# Reading a minibinder's interface with a stress-response A/B barrel protein

The surface this binder covers is formed by two helical stretches of a stress-response A/B barrel domain-containing protein from leotiomyceta. One carries long, charged and polar side chains around a valine, while the other is rich in alanine.

Target sequence: MLRVPKMAPIERITLFKVPKAEDRARILEQYKVLAKTAVKDGKPYILSAAAGESFPDPRNRGFNISVKTTFASMEDMEYYDKECEAHKALKAVAGPAKEDVLTTYFESVL

Starting minibinder, 90 residues long: GLSPEERMALATRLHNKFVVEAAKEKDLKKSAKSPNFQKLVPVLKKRADSKDREERELALAMARPLSVSGFAGHIAPILKKLEAAAKADQ

Predicted starting complex, target first:
């Protein structure tokens, strides 16, 4: 019986610094649309997503929205970055509203 | 008619296209006249009456960003209905 190698998912963390509460609300509502509708070739491809207003903490360094998305592969993460219509809509909302953004992605060692 | 899945796909396409358009346009009155927005409003209105909870929840998720981005007057009755339905769904 052949064992198929398990492919490690790609974890992505995005933090936004968004000064206006109204803009934070808009971004979070748009993430709800994204989470329910994002597709690649007509199929859902984001393995999991979480997005929320960060709890107050001086270590946040002013970043007040936290997002975690999980992909099956680097290819899917790059599709999210470059092609995904749901993500283009999110970026259109977040871009003018954000003061700063930090995005990082990785394979978990755990 | 469209199936529930086809209605969700249509609403999604219109919503995403409009959001991208509106980000490029400085004049909110001009954005409100966009064909994508004009088509989206009646689609969301119809979904507020849907018996499918998922359809209503998606419509609510689409309506809320519009209410905080300067289009509240165009969607206020629809949003009120969708929020009432969400409260009842709990």
């Amino acid at each position: 019986m052949l064992r198929v190698p398990k492919m490690a998912p790609i974890e992505r963390i995005t933090l936004f610094k968004v000064p206006k509460a109204e803009d934070r609300a808009r971004i979070l509502e748009q993430y709800k649309v994204l989470a329910k509708t994002a597709v690649k070739d007509g199929k859902p491809y984001i393995l999991s997503a979480a997005a929320g207003e960060s709890f107050p903490d001086p270590r946040n360094r002013g970043f007040n929205i936290s997002v975690k998305t999980t992909f099956a592969s680097m290819e899917d993460m790059e599709y999210y970055d470059k092609e995904c219509e749901a993500h283009k809509a999110l970026k259109a909302v977040a871009g003018p509203a954000k003061e700063d953004v930090l995005t990082t992605y990785f394979e978990s060692v755990l | 008619g469209l199936s529930p899945e086809e209605r969700m796909a249509l609403a999604t396409r219109l919503h995403n296209k409009f959001v991208v358009e509106a980000a490029k346009e400085k004049d909110l009155k001009k954005s409100a006249k966009s064909p994508n927005f004009q088509k989206l409003v009646p689609v969301l209105k119809k979904r507020a009456d849907s018996k499918d909870r998922e359809e209503r929840e998606l419509a609510l998720a689409m309506a809320r960003p519009l209410s905080v981005s300067g289009f509240a007057g165009h969607i206020a009755p629809i949003l009120k209905k969708l929020e009432a339905a969400a409260k009842a769904d709990q």

At the start, binder helix 1 lies against target Q30, V33, T37, A89 and A92, and binder helix 4 meets target R26, E29, V33, K36 and T37. Each variant makes one or two swaps in the template, meaning the best binder so far. All structures and outcomes here are computed predictions, not measurements.

## H to F at position 15 and S to D at position 69

How does predicted affinity change with H to F at position 15 and S to D at position 69? It falls sharply.

Binder H15, on helix 1, hydrogen-bonds to target Q30 and rests against V33, while binder S69 only grazes target R26. Phenylalanine cannot make that hydrogen bond, which may matter, but the variant has no reliable docked arrangement and the two swaps cannot be judged separately.

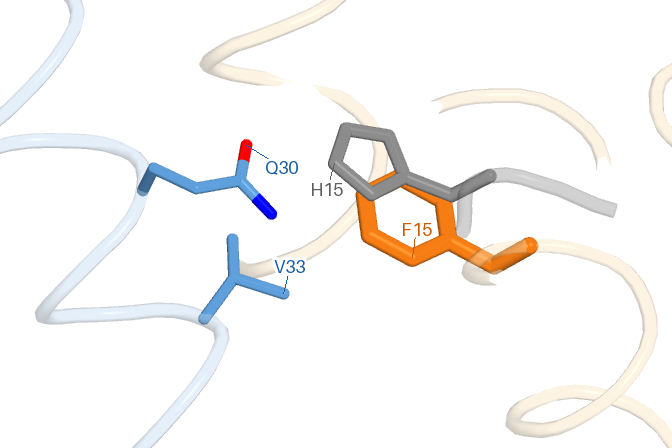
H to F at position 15, with the old side chain in gray, the new one in orange and target Q30 and V33 in blue. In every panel, a dashed line is a polar contact in that particular model; the description keeps to bonds found in a majority of the models.

## A to K at position 61 and R to E at position 64

Would A to K at position 61 with R to E at position 64 count as affinity-maturing? No, the pair severely erodes predicted affinity.

On helix 4, binder A61 brushes target E29, K32 and V33. Binder R64 lies against target E29, close to the like charge of K32. The swaps may simply trade one repulsion for others, placing lysine near K32 and glutamate near E29, though the modelled complex is too uncertain to confirm this.

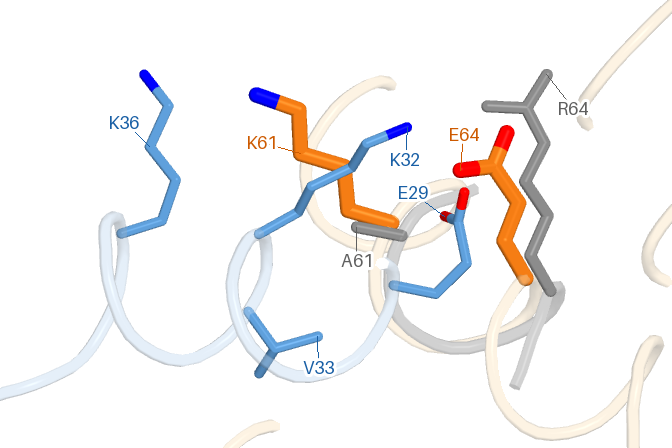
A to K at position 61 and R to E at position 64, beside target E29, K32, V33 and K36.

## R to P at position 64

Can you say whether the binder attaches better after R to P at position 64? No, it is predicted to attach less well.

The arginine that leans on target E29 is gone, and the binder cannot be placed with confidence. Proline lacks the backbone hydrogen that helices rely on, so it may also disturb helix 4.

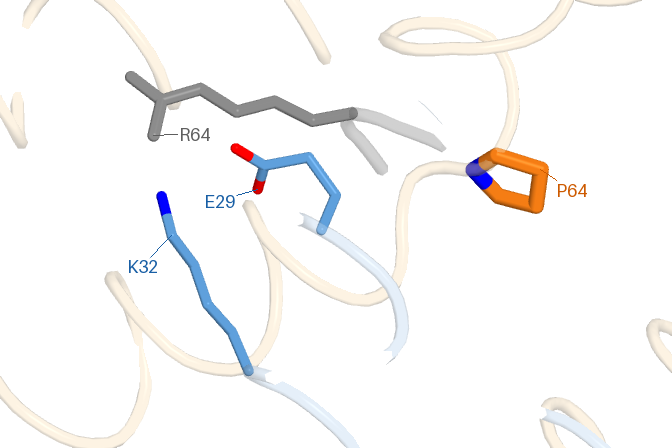
R to P at position 64, laid onto the template's pose near target E29 and K32.

## T to W at position 12 and S to D at position 69

Do T to W at position 12 and S to D at position 69 reduce affinity? Yes, predicted affinity decreases greatly.

Binder T12, on helix 1, sits against target T37, and binder S69 is at the edge of target R26. No dependable pose emerges for the variant. Tryptophan may be too bulky for the threonine's place, but the aspartate could also be responsible.

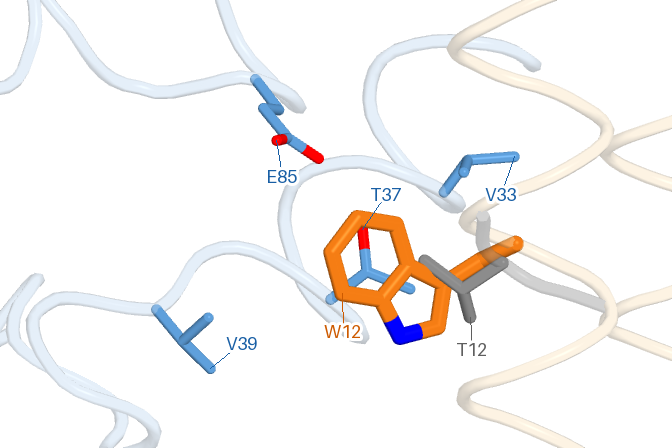
T to W at position 12, with target V33, T37, V39 and E85.

## L to P at position 58

What happens to binding with L to P at position 58? It is expected to go down a long way.

Binder L58 nestles against target K36 and T37, whereas the variant finds no convincing position on the target. Proline probably costs both the leucine's nonpolar contact and some of the regularity of helix 4.

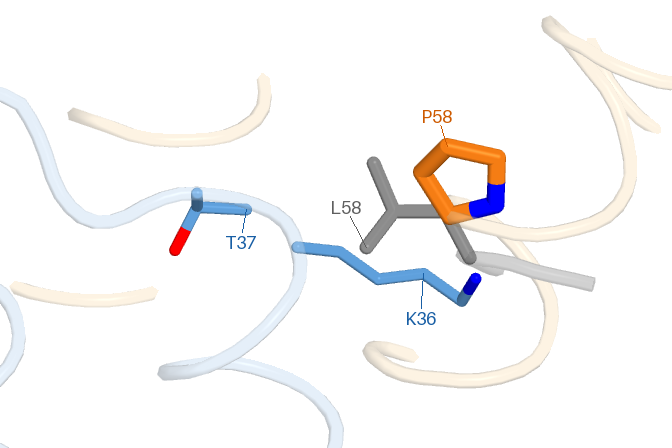
L to P at position 58, next to target K36 and T37.

## N to L at position 16

How would you describe predicted affinity after N to L at position 16? It rises sharply, and this variant becomes the template.

Binder N16, on helix 1, touches target A89, and leucine extends that contact to E85 and A86. Alanine methyl groups and the carbon stem of a glutamate plausibly suit a nonpolar side chain better than an amide that needs hydrogen-bond partners.

Elsewhere, binder V19 gains contact with target Q30 and binder A61 with target K36. Binder L58 lets go of target T37, and binder M62 of target V33.

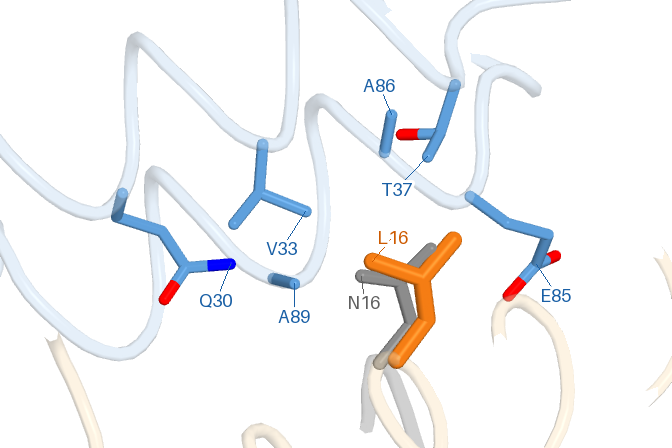
N to L at position 16, among target Q30, V33, T37, E85, A86 and A89.

## H to Y at position 15

Would H to Y at position 15 be an affinity-maturing swap? No, it erodes predicted affinity.

Tyrosine keeps histidine's hydrogen bond to target Q30 and its contact with V33, and also presses against Q30. Meanwhile, binder V19 loses its own contact with that glutamine. The larger ring may therefore gain its place at a neighbour's expense.

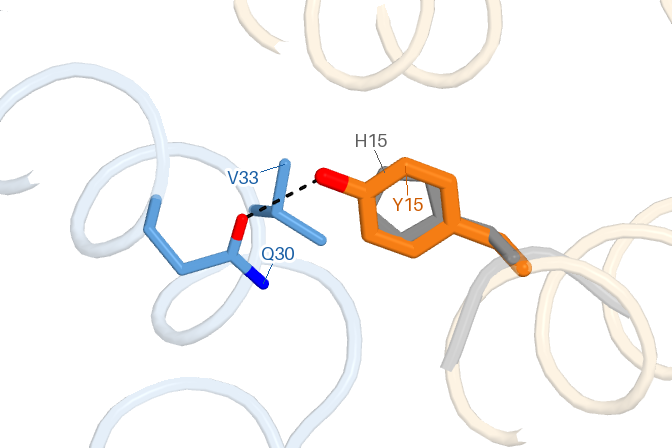
H to Y at position 15, facing target Q30 and V33.

## A to L at position 61 and P to A at position 65

Does the binder attach better after A to L at position 61 and P to A at position 65? Yes, it is predicted to attach far better, and both swaps join L16 in the template.

Binder A61 touches target K36, while leucine spans K32 and K36, probably using their long carbon stems. Alanine at position 65 keeps proline's contact with target E29 and may give helix 4 a more regular backbone. Either swap, or both, could explain the gain.

It comes despite some losses: binder H15 leaves target V33, and target K36 loses both its contact with binder L58 and a salt bridge to binder E57.

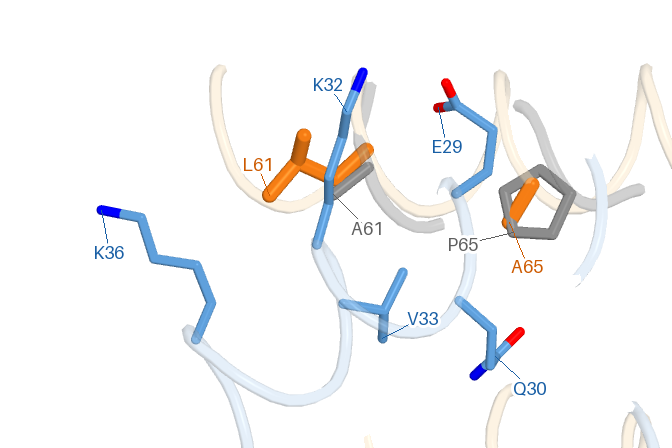
A to L at position 61 and P to A at position 65, along target E29, Q30, K32, V33 and K36.

## R to F at position 64 and V to D at position 68

Do R to F at position 64 and V to D at position 68 lower affinity? Yes, computed affinity decreases steeply.

Position 64 only skims target E29 with either side chain. Binder V68, however, rests on target R26 and E29 and makes a backbone hydrogen bond to R26. Aspartate gives up these contacts and brings a negative charge near E29, making it the likelier culprit, though it is not tested alone. Binder H15 also loses its hydrogen bond to target Q30, and binder A65 its contact with target E29.

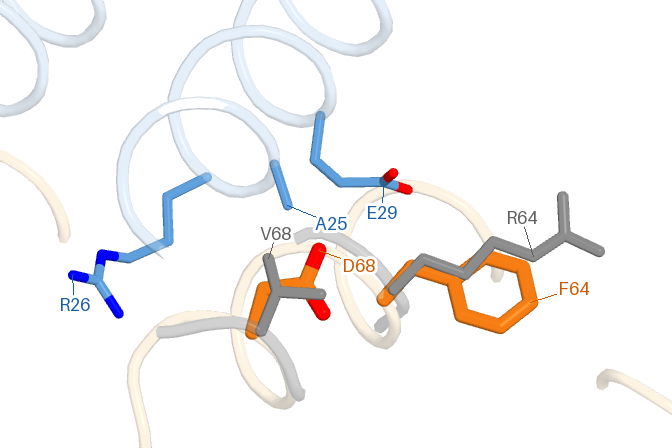
R to F at position 64 and V to D at position 68, near target A25, R26 and E29.

## L to Y at position 61 and S to D at position 69

What becomes of binding with L to Y at position 61 and S to D at position 69? It is predicted to drop heavily.

Binder L61 lies across target K32 and K36, and binder S69 grazes target R26, but neither replacement holds a lasting contact. The binder shifts on the target, and its H15 loses the hydrogen bond to target Q30. Every variant so far with D69 fares badly, yet each has another swap that could be at fault.

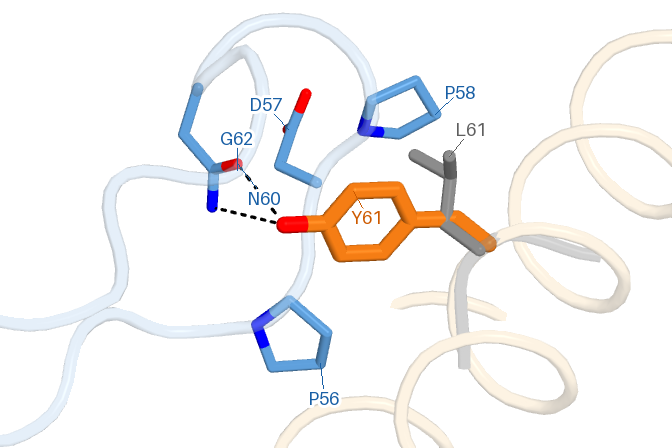
L to Y at position 61, with the old binder laid onto the new pose beside target P56, D57, P58, N60 and G62.

## L to E at position 16

How does predicted affinity respond to L to E at position 16? It falls a long way.

Glutamate touches the same target residues as leucine: E85, A86 and A89. The contacts alone thus do not explain the loss. A likely reason is the cost of tucking a charge against alanines, next to another acidic side chain.

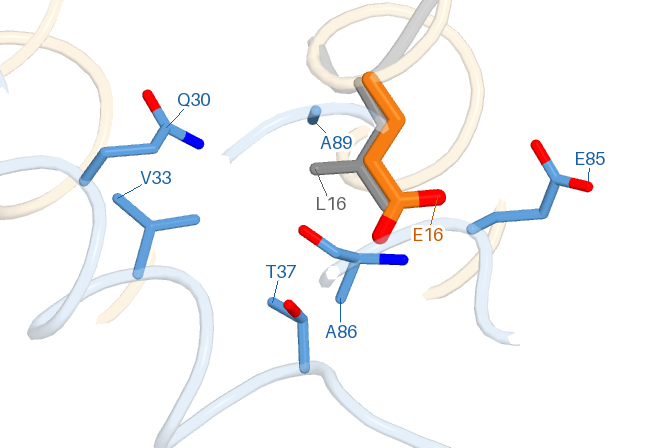
L to E at position 16, with target residues including E85, A86 and A89.

## K to Q at position 46

Would K to Q at position 46 mature affinity? No, predicted affinity stays about flat, and the template keeps its lysine.

This position is on binder helix 3, where neither side chain has a persistent contact with the target. Removing a charge there appears to matter little to the interface.

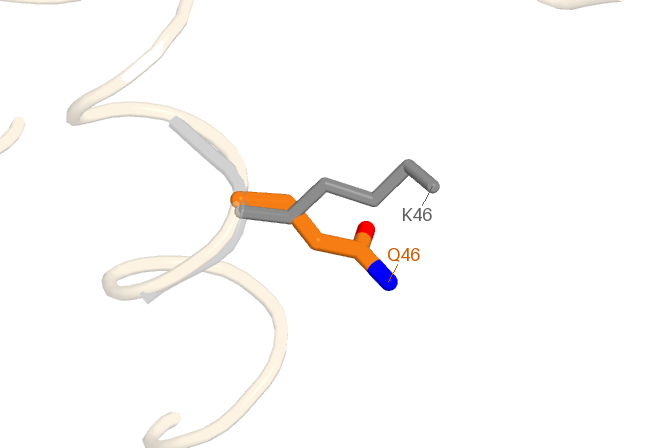
K to Q at position 46, with no target residue close enough to be drawn.

## L to T at position 16

Could you say whether L to T at position 16 makes the binder attach better? No, it is modelled as attaching much less well.

Threonine keeps target E85 and A89 but misses A86. Being shorter and partly polar, it probably fills this space poorly. Binder V20 also loses target A89, and binder H15 trades its hydrogen bond to target Q30 for contact with V33.

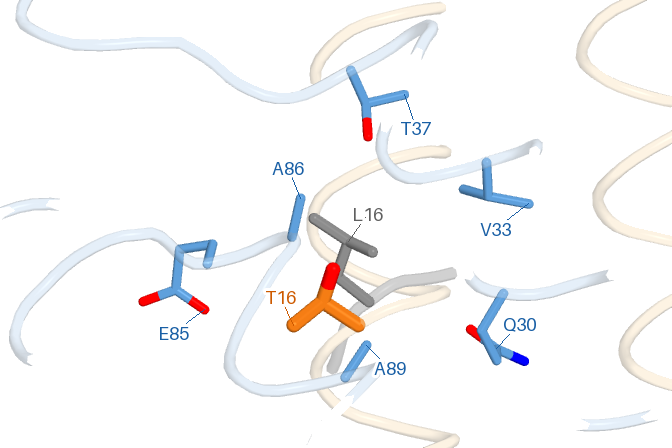
L to T at position 16, surrounded by target Q30, V33, T37, E85, A86 and A89.

## L to I at position 61

Does L to I at position 61 reduce affinity? No, predicted affinity seems steady, and leucine stays in the template.

Isoleucine keeps target K32 and K36 and adds V33. Binder H15 regains target V33, and the salt bridge from binder E57 to target K36 returns. The position appears to accept either branched nonpolar side chain, and the extra contacts bring no clear benefit.

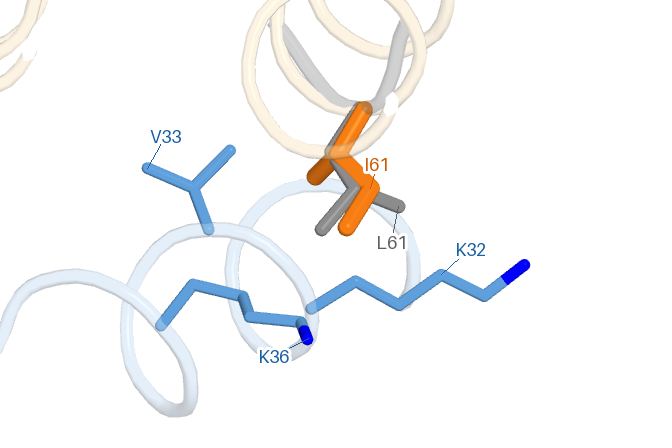
L to I at position 61, against target K32, V33 and K36.

## L to M at position 16

What happens to binding in the variant with L to M at position 16? It is expected to go down.

Methionine retains target E85, A86 and A89 and reaches T37 as well. Binder L58 also meets target T37 and binder E57 forms a salt bridge with target K36, but binder V20 loses target A89. The contacts give no clear verdict; perhaps the flexible, unbranched chain fits less snugly than leucine.

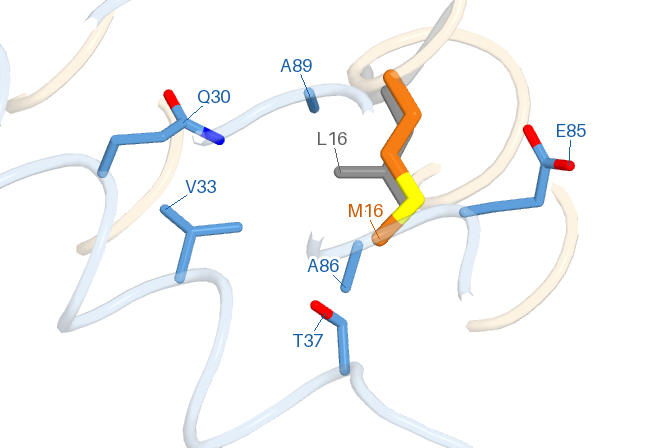
L to M at position 16, with target residues including T37, E85, A86 and A89.

## A to K at position 65

What change in predicted affinity follows A to K at position 65? It falls steeply.

Binder A65 sits directly against target E29, so a salt bridge might seem within reach. Yet the variant yields no trustworthy pose. The helices may lie too close here to make room for lysine, whatever its charge.

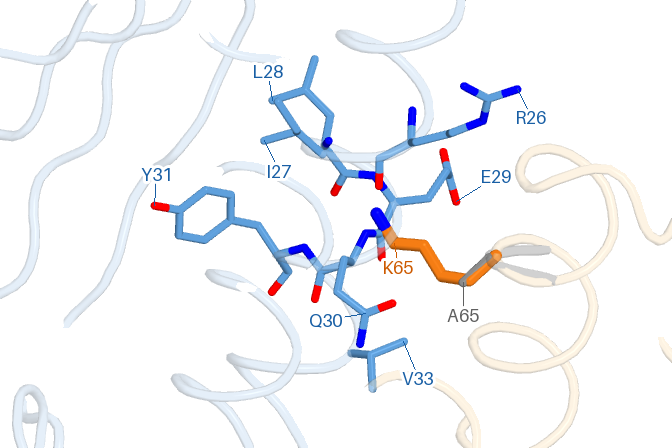
A to K at position 65, laid onto the template's pose near target R26, E29, Q30 and V33.

## I to V at position 75

Is I to V at position 75 an affinity-maturing swap? No, computed affinity is roughly unchanged, and the template keeps isoleucine.

Neither residue, on binder helix 5, stays in touch with the target. The backbone hydrogen bond from binder V68 to target R26 disappears, which suggests that this bond is not decisive.

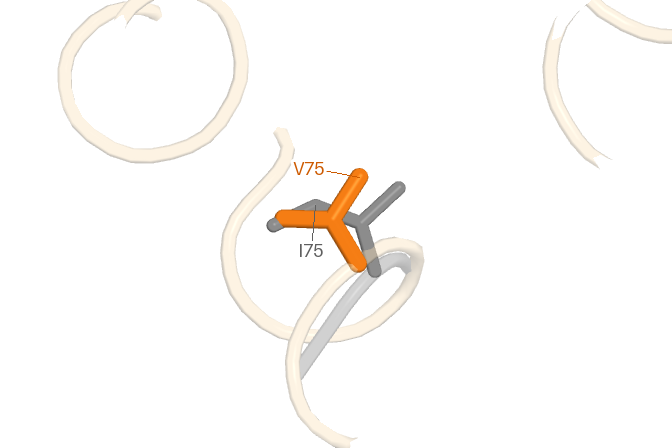
I to V at position 75, too far from the target for any of its residues to be drawn.

## A to R at position 23

Will the binder attach better after A to R at position 23? No, it is predicted to attach far less well.

Binder A23, on helix 1, meets target A92. Arginine keeps that contact and reaches P96, so lost contacts are not the explanation. A long, charged side chain may be costly to fit against nonpolar residues that cannot balance its charge.

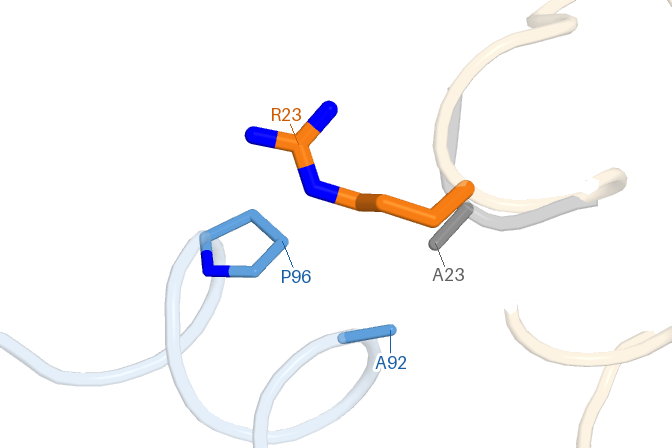
A to R at position 23, beside target A92 and P96.

## A to K at position 23

Does A to K at position 23 weaken the binder's affinity? Yes, predicted affinity decreases greatly.

With lysine replacing the alanine that meets target A92, the binder's placement becomes uncertain. Together with the arginine result, this suggests a spot unsuited to long, positive side chains, although size and charge cannot be separated.

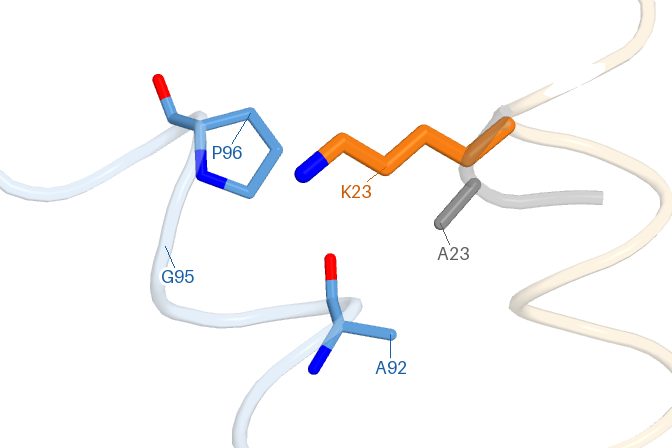
A to K at position 23, laid onto the template's pose by target A92, G95 and P96.

## The resulting design

The best design overall carries N to L at position 16, A to L at position 61 and P to A at position 65. Its interface is modelled with confidence, and it is predicted to bind far better than the starting design.

Final sequence: GLSPEERMALATRLHLKFVVEAAKEKDLKKSAKSPNFQKLVPVLKKRADSKDREERELALLMARALSVSGFAGHIAPILKKLEAAAKADQ

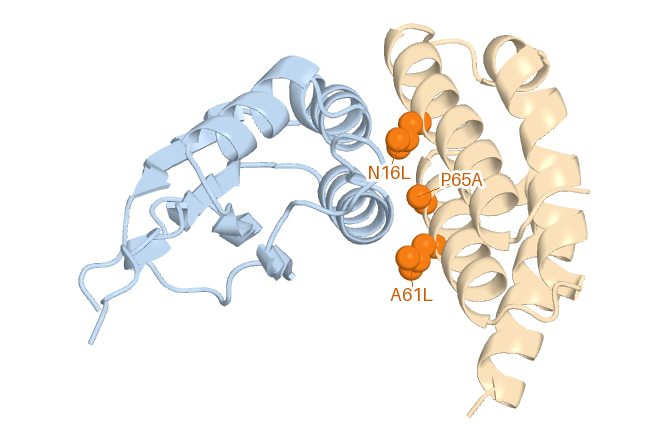
The whole final complex, with the target in pale blue, the binder in pale orange and the side chains that differ from the start as orange spheres.

## What this target wants from a binder

On binder helix 1, the predictions most clearly favor leucine at position 16, against target E85, A86 and A89. Methionine is poorer there, and asparagine, threonine and glutamate are far poorer. They also prefer histidine to tyrosine at position 15, where it hydrogen-bonds to target Q30, and a small alanine at position 23, facing target A92. Binder T12, V19 and V20 complete this face against target T37, Q30 and A89, though none is varied alone.

On helix 4, the predictions favor leucine or isoleucine at position 61, across target K32 and K36, together with alanine at position 65 against target E29. Binder V68 adds an uncharged contact with target R26 and E29.

They disfavor proline at positions 58 and 64, and long, positive side chains at positions 23 and 65. Paired swaps also cast less certain doubt on large aromatic rings at positions 12 and 61 and on acidic residues at positions 64, 68 and 69. Overall, the predictions favor well-fitted aliphatic side chains on regular helices, even where the target's own residues are charged.